User: The target is a bacterial DNA-binding protein.

Target sequence: MNKLRVVIDTNILVSSILIQSSLPDIAFKAARKNGIILLSDVTSQELQEVLTRSKFDQYISLDIRYQFLTKIKLESEQIFISELIKECRDPKDNKFLEVAVNGNATYIITGDKDLLELHPFRGISILTPRQFLELIGEAQP

Starting minibinder: MEELLKQLNKASPSIYRALMKAIENGDYDDFNMSEVDDMDGDKGDKVLFLMVTILRELIAKKNQ

Computed backbone of the complex, before any changes:
Amino acid sequence: MNKLRVVIDTNILVSSILIQSSLPDIAFKAARKNGIILLSDVTSQELQEVLTRSKFDQYISLDIRYQFLTKIKLESEQIFISELIKECRDPKDNKFLEVAVNGNATYIITGDKDLLELHPFRGISILTPRQFLELIGEAQP
Amino acid sequence: MEELLKQLNKASPSIYRALMKAIENGDYDDFNMSEVDDMDGDKGDKVLFLMVTILRELIAKKNQ
Repeated sequence: MNKLRVVIDTNILVSSILIQSSLPDIAFKAARKNGIILLSDVTSQELQEVLTRSKFDQYISLDIRYQFLTKIKLESEQIFISELIKECRDPKDNKFLEVAVNGNATYIITGDKDLLELHPFRGISILTPRQFLELIGEAQP
Repeated sequence: MEELLKQLNKASPSIYRALMKAIENGDYDDFNMSEVDDMDGDKGDKVLFLMVTILRELIAKKNQ
């Protein structure tokens, strides 16, 4: 109802699981605490594909990565994409705008400069983890 | 830490420079890992290892 509706760039979620207590990690946890994370089929598939890559095996066991994937998919709202978006210079980033528009997001959390330059997009705030945390009053000590 | 930074500079001078700028500016805890994540092969694996190790250590020191 008055909870935040948050889209999170795949790279932010990867950073969160790789580097605990980083601002991406804190922002992810704050988004879960204060709202709901939005996913589409495309962004869910991308997250699963990226996190199951063998290059991450030495940092986080595959079992823990699957537990993370299961938990985020269970706790997230799945958004059906009806309106396509063609705003980003890199077309691969349009998927986050599509989730946000079709899912009535309040925030997109990203480190991507091309996405950040679109802020605000149709009333959606596009922010770094630091900017998001400062805005919602969850800044770390 | 000095040894890890030397190895990073050898493996990827561009990522080393970006990290050193982030350290100087005090915003390494919000470092954008997308370029590191996009690197493939043995070079990419080494850079990923160095960056994860360095950032975890820097953040651990900050939290003390």

Reply: Every structure and binding effect discussed here is a computational prediction, not a measurement.

User: Do the swaps V36A and D38P together reduce the binder's affinity for the target?

Reply: Yes, predicted affinity falls sharply. Both positions lie in the binder's third helix and originally just graze target K55. A36 makes no lasting contact, P38 still only grazes, and the backbone of binder D37 loses its hydrogen bond to K55. Proline may distort the helix, but the two swaps cannot be separated. The starting design remains the incumbent, the best so far.

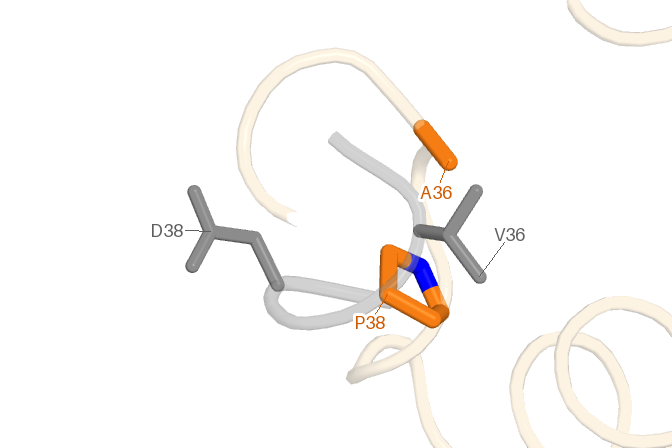
D38P and V36A, with the old binder laid onto the new pose, old side chains gray and new ones orange; target residues, blue in close-ups, are too distant to appear here. The close-ups each come from a single predicted structure, whose polar contacts are dashed; some don't hold up in repeat predictions, and the text doesn't count them.

User: Does a candidate with D38P and D45N bind less or more avidly than the incumbent?

Reply: Less avidly, by prediction. Binder P38 has no steady contact, and N45, in the fourth helix, brushes target K55 and Y59 as D45 does. Binder D37 gains salt bridges to target R53 and K55, and binder M33 meets target S15, so the contacts do not explain the decline.

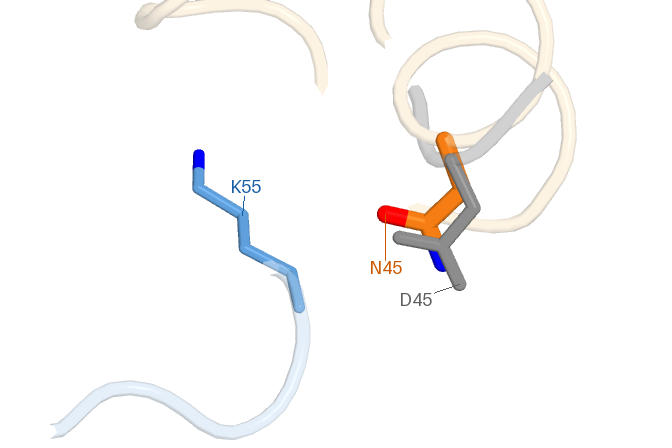
D45N beside target K55.

User: Would N32D leave the binder binding any differently?

Reply: Yes, it is predicted to bind more strongly. In a binder loop, N32 hydrogen-bonds to the backbone of target G111, whereas D32 only skims that residue. The swap adds negative charge at nearly the same size, though the contacts leave the gain unexplained. This candidate becomes the incumbent, and N32D carries forward.

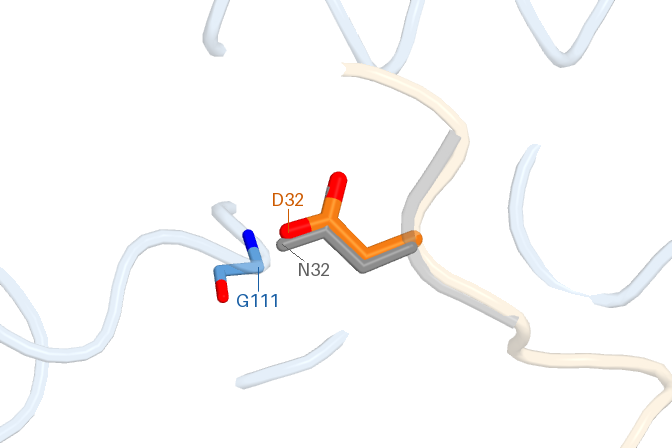
N32D beside target G111.

User: Hypothetically, would D30E make binding worse or better?

Reply: Much worse, as modelled. Binder loop residue D30 rests against target L23 and P129 and hydrogen-bonds to the R130 backbone. E30 keeps that bond and adds a salt bridge to R130, but trades P129 for target P24, while binder M33 leaves target I19. With charge unchanged, the extra length probably spoils the fit.

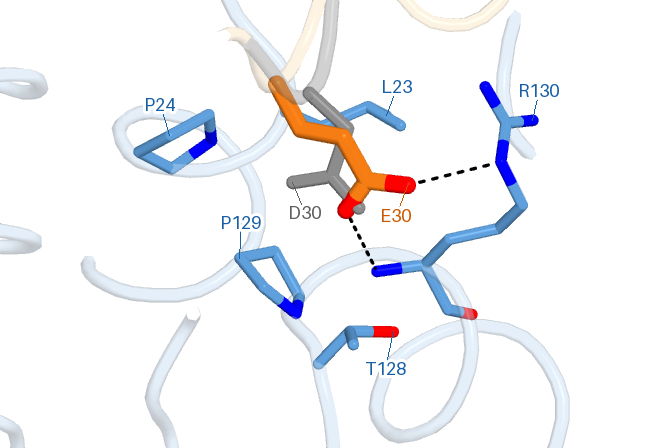
D30E among target L23, P24, T128, P129 and R130.

User: Does R56F reduce affinity?

Reply: Yes, computed affinity seems to drop steeply. R56, in the binder's fourth helix, donates a hydrogen bond to the backbone of target L18, which a phenylalanine side chain cannot do. That is a plausible cause, but this candidate cannot be placed reliably on the target, so its contacts are unknown.

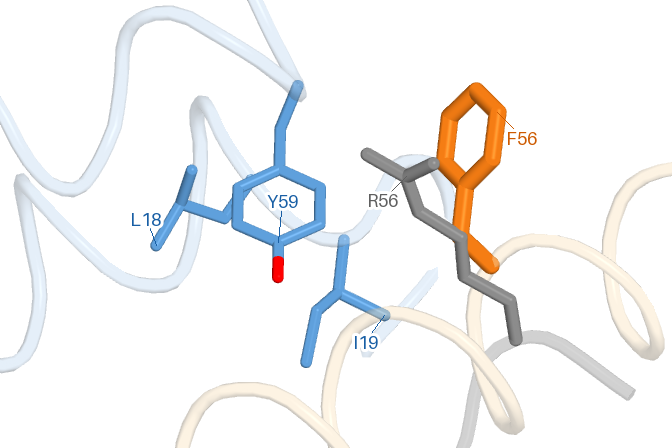
R56F with target L18, I19 and Y59.

User: Can you tell me whether D29E with D38F binds less or more avidly?

Reply: Far less avidly, the predictions say. Binder loop residue 29 keeps its backbone hydrogen bond and packing with target L23 but loses its salt bridge to target R130. Binder D30 takes up that bridge and leaves target P129. F38, unlike the aspartate, settles against target N11, V14, L18 and F56, and its backbone bonds to target K55 in place of binder D37. The disturbed loop may outweigh this new packing, although neither swap is tested alone.

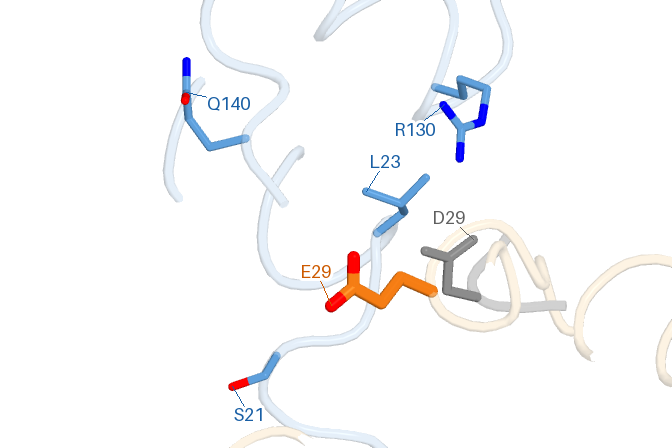
D29E with target S21, L23, R130 and Q140.

User: Would D30E with V52I bind any differently from the incumbent?

Reply: Yes, far more weakly in the model. In the binder's fourth helix, I52 retains valine's contact with target Y59 and also reaches L18. Binder E30 again shifts from target P129 to P24, and binder M33 again loses target I19. D30E is very costly alone, so it probably drives this loss too.

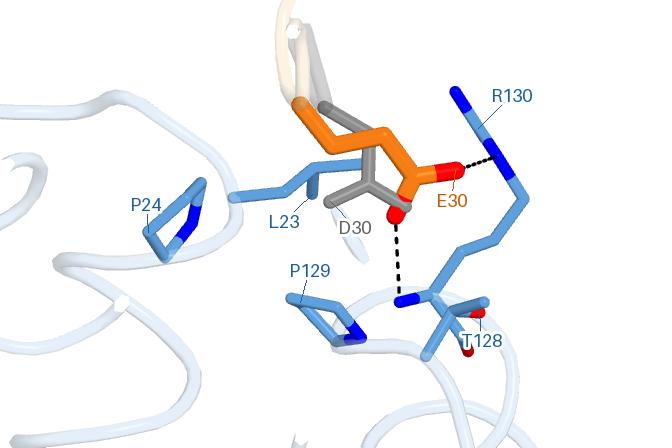
D30E surrounded by target L23, P24, T128, P129 and R130.

User: Would M33K plus D45I make this binder worse or better?

Reply: Far worse at binding, by prediction, and the modelled placement is too uncertain to give contacts. In the incumbent, M33 of the third helix lies against target I19, while binder D45 lightly touches target K55 and Y59. A charged lysine may suit the nonpolar I19 poorly, but either swap could be responsible.

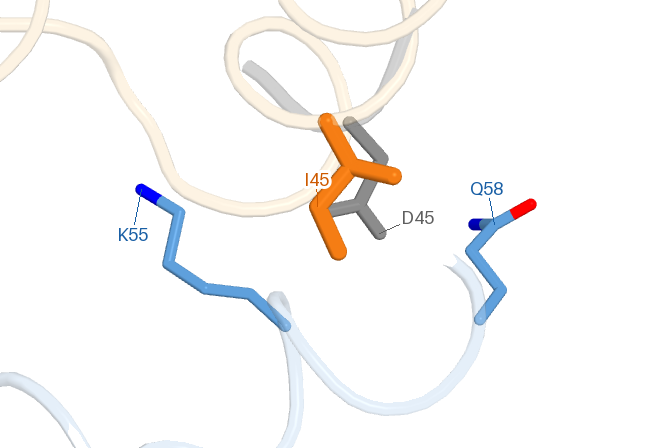
D45I near target K55 and Q58, with the candidate laid onto the incumbent's pose.

User: Does S34G lower affinity for the target?

Reply: Yes, predicted affinity decreases. S34, in the binder's third helix, sits against target N11, which glycine hardly reaches. Binder M33 also leaves target I19, and new polar contacts with target S15 and R130 appear not to compensate. Removing the side chain may both cost packing and loosen the helix.

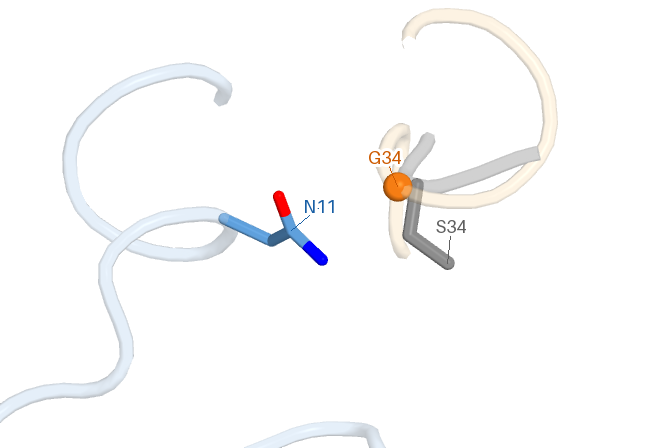
S34G beside target N11.

User: Does the candidate with D37V and D45P bind less or more avidly?

Reply: Less avidly, as computed. V37, in the binder's third helix, keeps the backbone hydrogen bond to target K55 and adds nonpolar contact with target V14 and F56. Binder P45 only brushes target Y59, and binder M33 loses target I19. Proline may unsettle the fourth helix and mask useful packing by valine, though the pairing leaves that open.

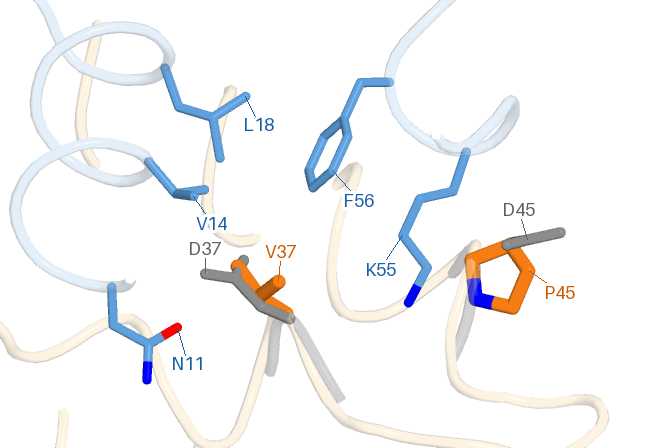
D37V and D45P with target N11, V14, L18, K55 and F56.

User: Would D29S and L48I change how strongly it binds?

Reply: Yes, it is expected to bind much more weakly. Binder S29 retains the backbone bond to target L23, but loses aspartate's packing there and its salt bridge to target R130. Neighbouring D30 bridges to R130 instead, giving up target P129 and its bond to the R130 backbone. In the fourth helix, I48 keeps target K55 and Y59 but misses F56, which leucine reaches. Both swaps may contribute.

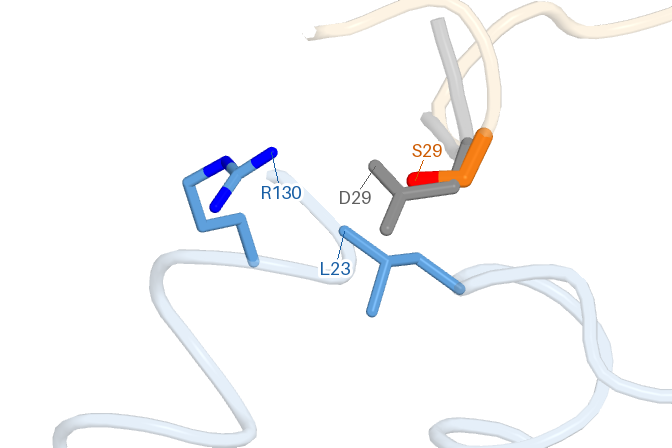
D29S with target L23 and R130.

User: Hypothetically, is binding worse or better with D45Y?

Reply: Much worse, according to the predictions. Binder D45 only grazes target K55 and Y59, whereas tyrosine lies against K55. Nothing else changes in the contacts, and they offer no clear reason for so large a drop.

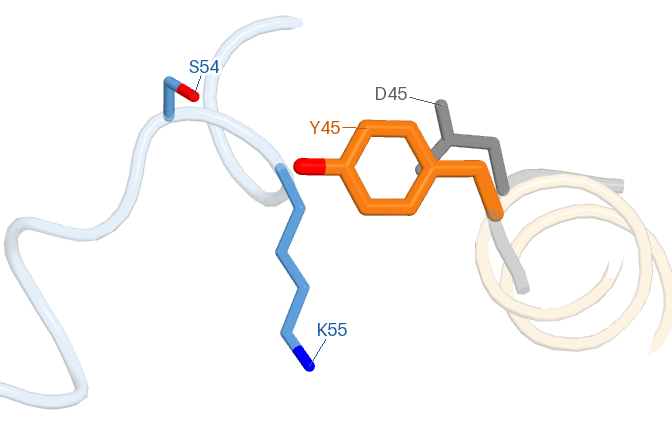
D45Y beside target S54 and K55.

User: Do F49H and R56Q reduce affinity?

Reply: Yes, modelled affinity falls a long way. In the binder's fourth helix, F49 leans on target Y59 and hydrogen-bonds to it through its backbone, while the more polar histidine scarcely touches it. Binder Q56, shorter than arginine, loses the bond to the target L18 backbone. Either loss could loosen this helix's hold.

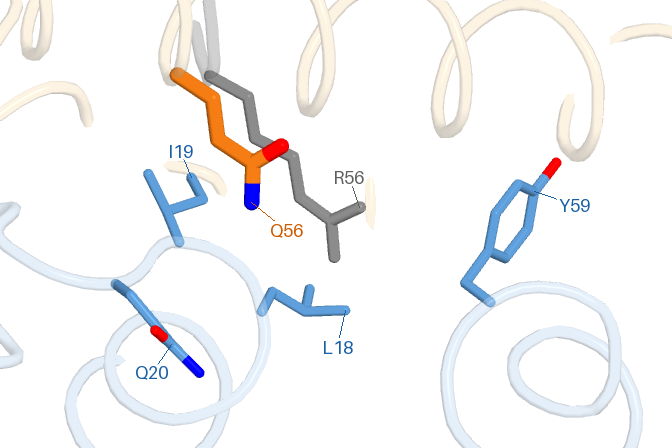
R56Q with target L18, I19, Q20 and Y59.

User: Does D37F with V52I bind less or more avidly than the incumbent?

Reply: Far more avidly, by prediction. Binder D37 offers only a backbone hydrogen bond to target K55. F37 keeps it and spreads its ring across target N11, V14, S15, L18 and F56. Binder I52 adds target L18 to its Y59 contact, and binder S34 gains a hydrogen bond to target N11.

This largely nonpolar patch probably suits an aromatic ring better than a carboxylate. The earlier F38 covers much of it too, but here the contacts of binder D29 and D30 survive. Neither swap is isolated, so the gain belongs to the pair. Both join N32D in the new incumbent.

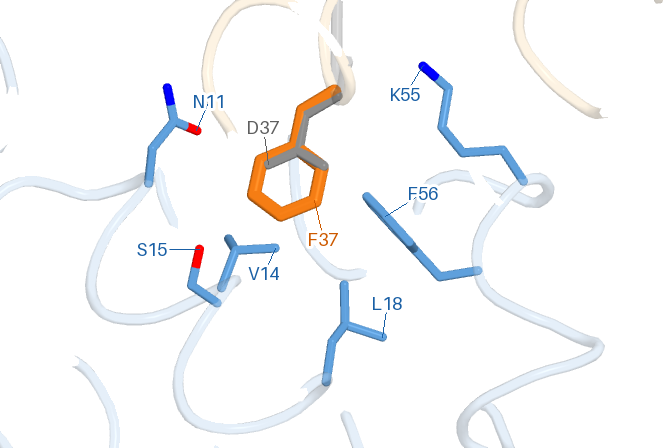
D37F among target N11, V14, S15, L18, K55 and F56.

User: Would D29Y and I52F leave binding any different?

Reply: Yes, predicted binding is far weaker. Binder Y29 keeps its contacts with target L23 and reaches P141, but loses the R130 salt bridge, although binder D27 forms one. Binder F52 touches target L18 and Y59 as isoleucine does, yet binder R56 loses its bond to L18. The missing charge at 29 or crowding by the ring at 52 could be the cause.

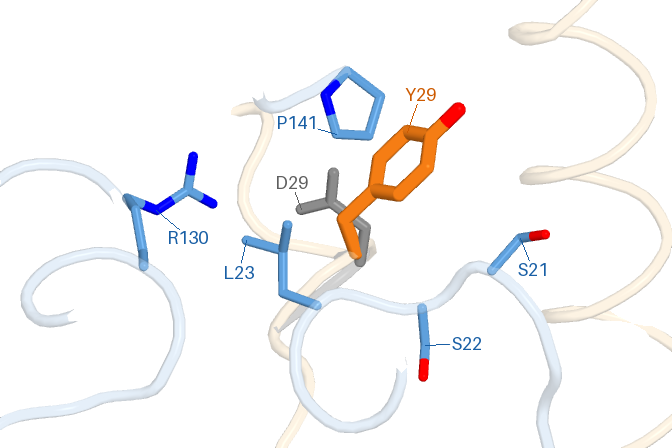
D29Y with target S21, S22, L23, R130 and P141.

User: Would D30L make it worse at binding, or better?

Reply: Far worse, as computed. Binder L30 rests on target L23 and R130, without aspartate's P129 contact or hydrogen bond to the R130 backbone. Binder D29 also loses its backbone bond to L23, and binder M33 leaves target I19. Together with D30E, this suggests the position needs both short reach and a hydrogen-bond acceptor.

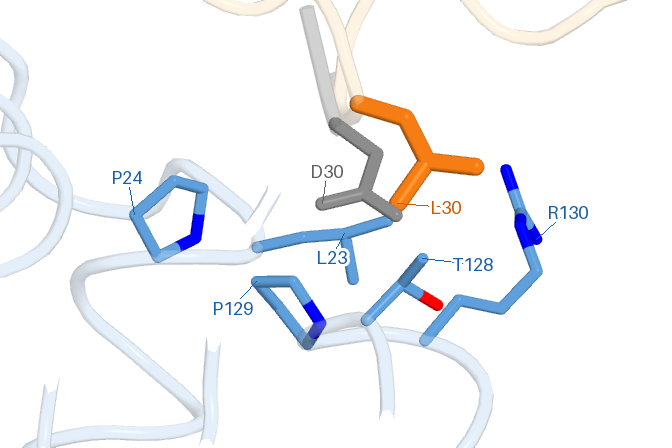
D30L among target L23, P24, T128, P129 and R130.

User: Do D32H and R56P reduce the binder's affinity?

Reply: Yes, expected affinity decreases. Binder H32 lies against target G111, as D32 does in the current incumbent. Binder P56 touches target I19 but lacks arginine's bond to the L18 backbone. That loss fits the other swaps at 56, though helix strain or the change at 32 may also matter. The incumbent stays.

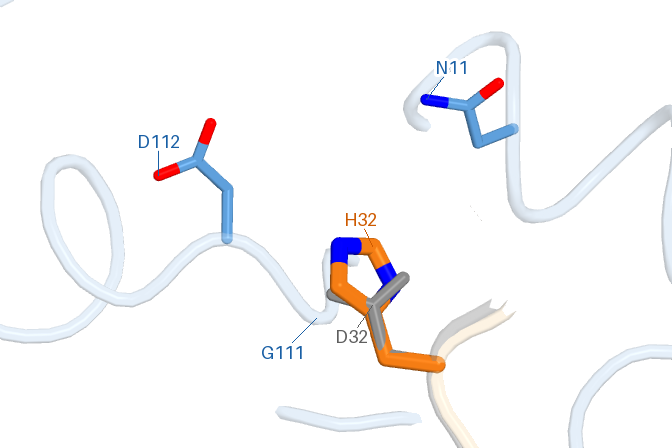
D32H with target N11, G111 and D112.

User: Which design is best overall?

Reply: The one carrying N32D, D37F and V52I. It is predicted to bind far better than the starting design, and its interface is modelled with confidence.

Final sequence: MEELLKQLNKASPSIYRALMKAIENGDYDDFDMSEVFDMDGDKGDKVLFLMITILRELIAKKNQ

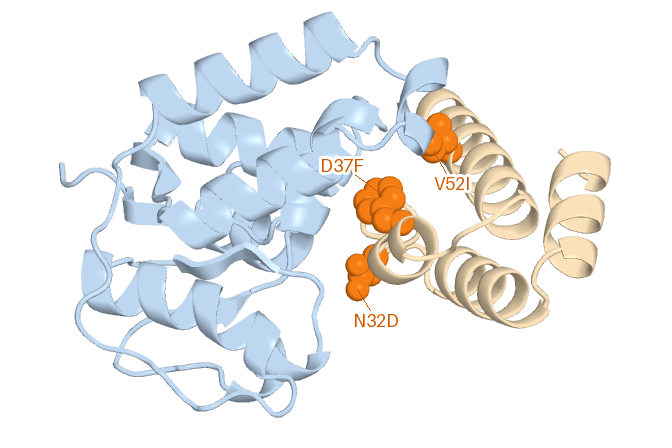
The whole final complex, with the target pale blue, the binder pale orange and side chains that differ from the start as orange spheres.

User: What does this target want from a binder?

Reply: The predictions favor nonpolar cover for the target surface around V14, L18, F56 and Y59. The binder supplies it with an aromatic ring at 37 and isoleucine at 52, favored as a pair, alongside L48 and F49. Nearby, binder M33 and L55 cover target I19, and binder I59 meets target S21 and S22, though binder positions 55 and 59 are untested.

They also favor precisely sized polar groups on the binder: aspartates at 29 and 30 against target L23, P129 and R130, aspartate at 32 beside target G111, serine at 34 for target N11, and arginine at 56 to reach the target L18 backbone.

They disfavor lengthening or neutralizing binder D30, removing the S34 side chain, replacing R56 and putting tyrosine at 45. Candidates that replace D29, put charge at 33 or insert proline into a helix also fare worse, though that evidence comes only from paired swaps. Extra contacts alone are a poor guide, since several candidates gain salt bridges or packing and still lose predicted affinity.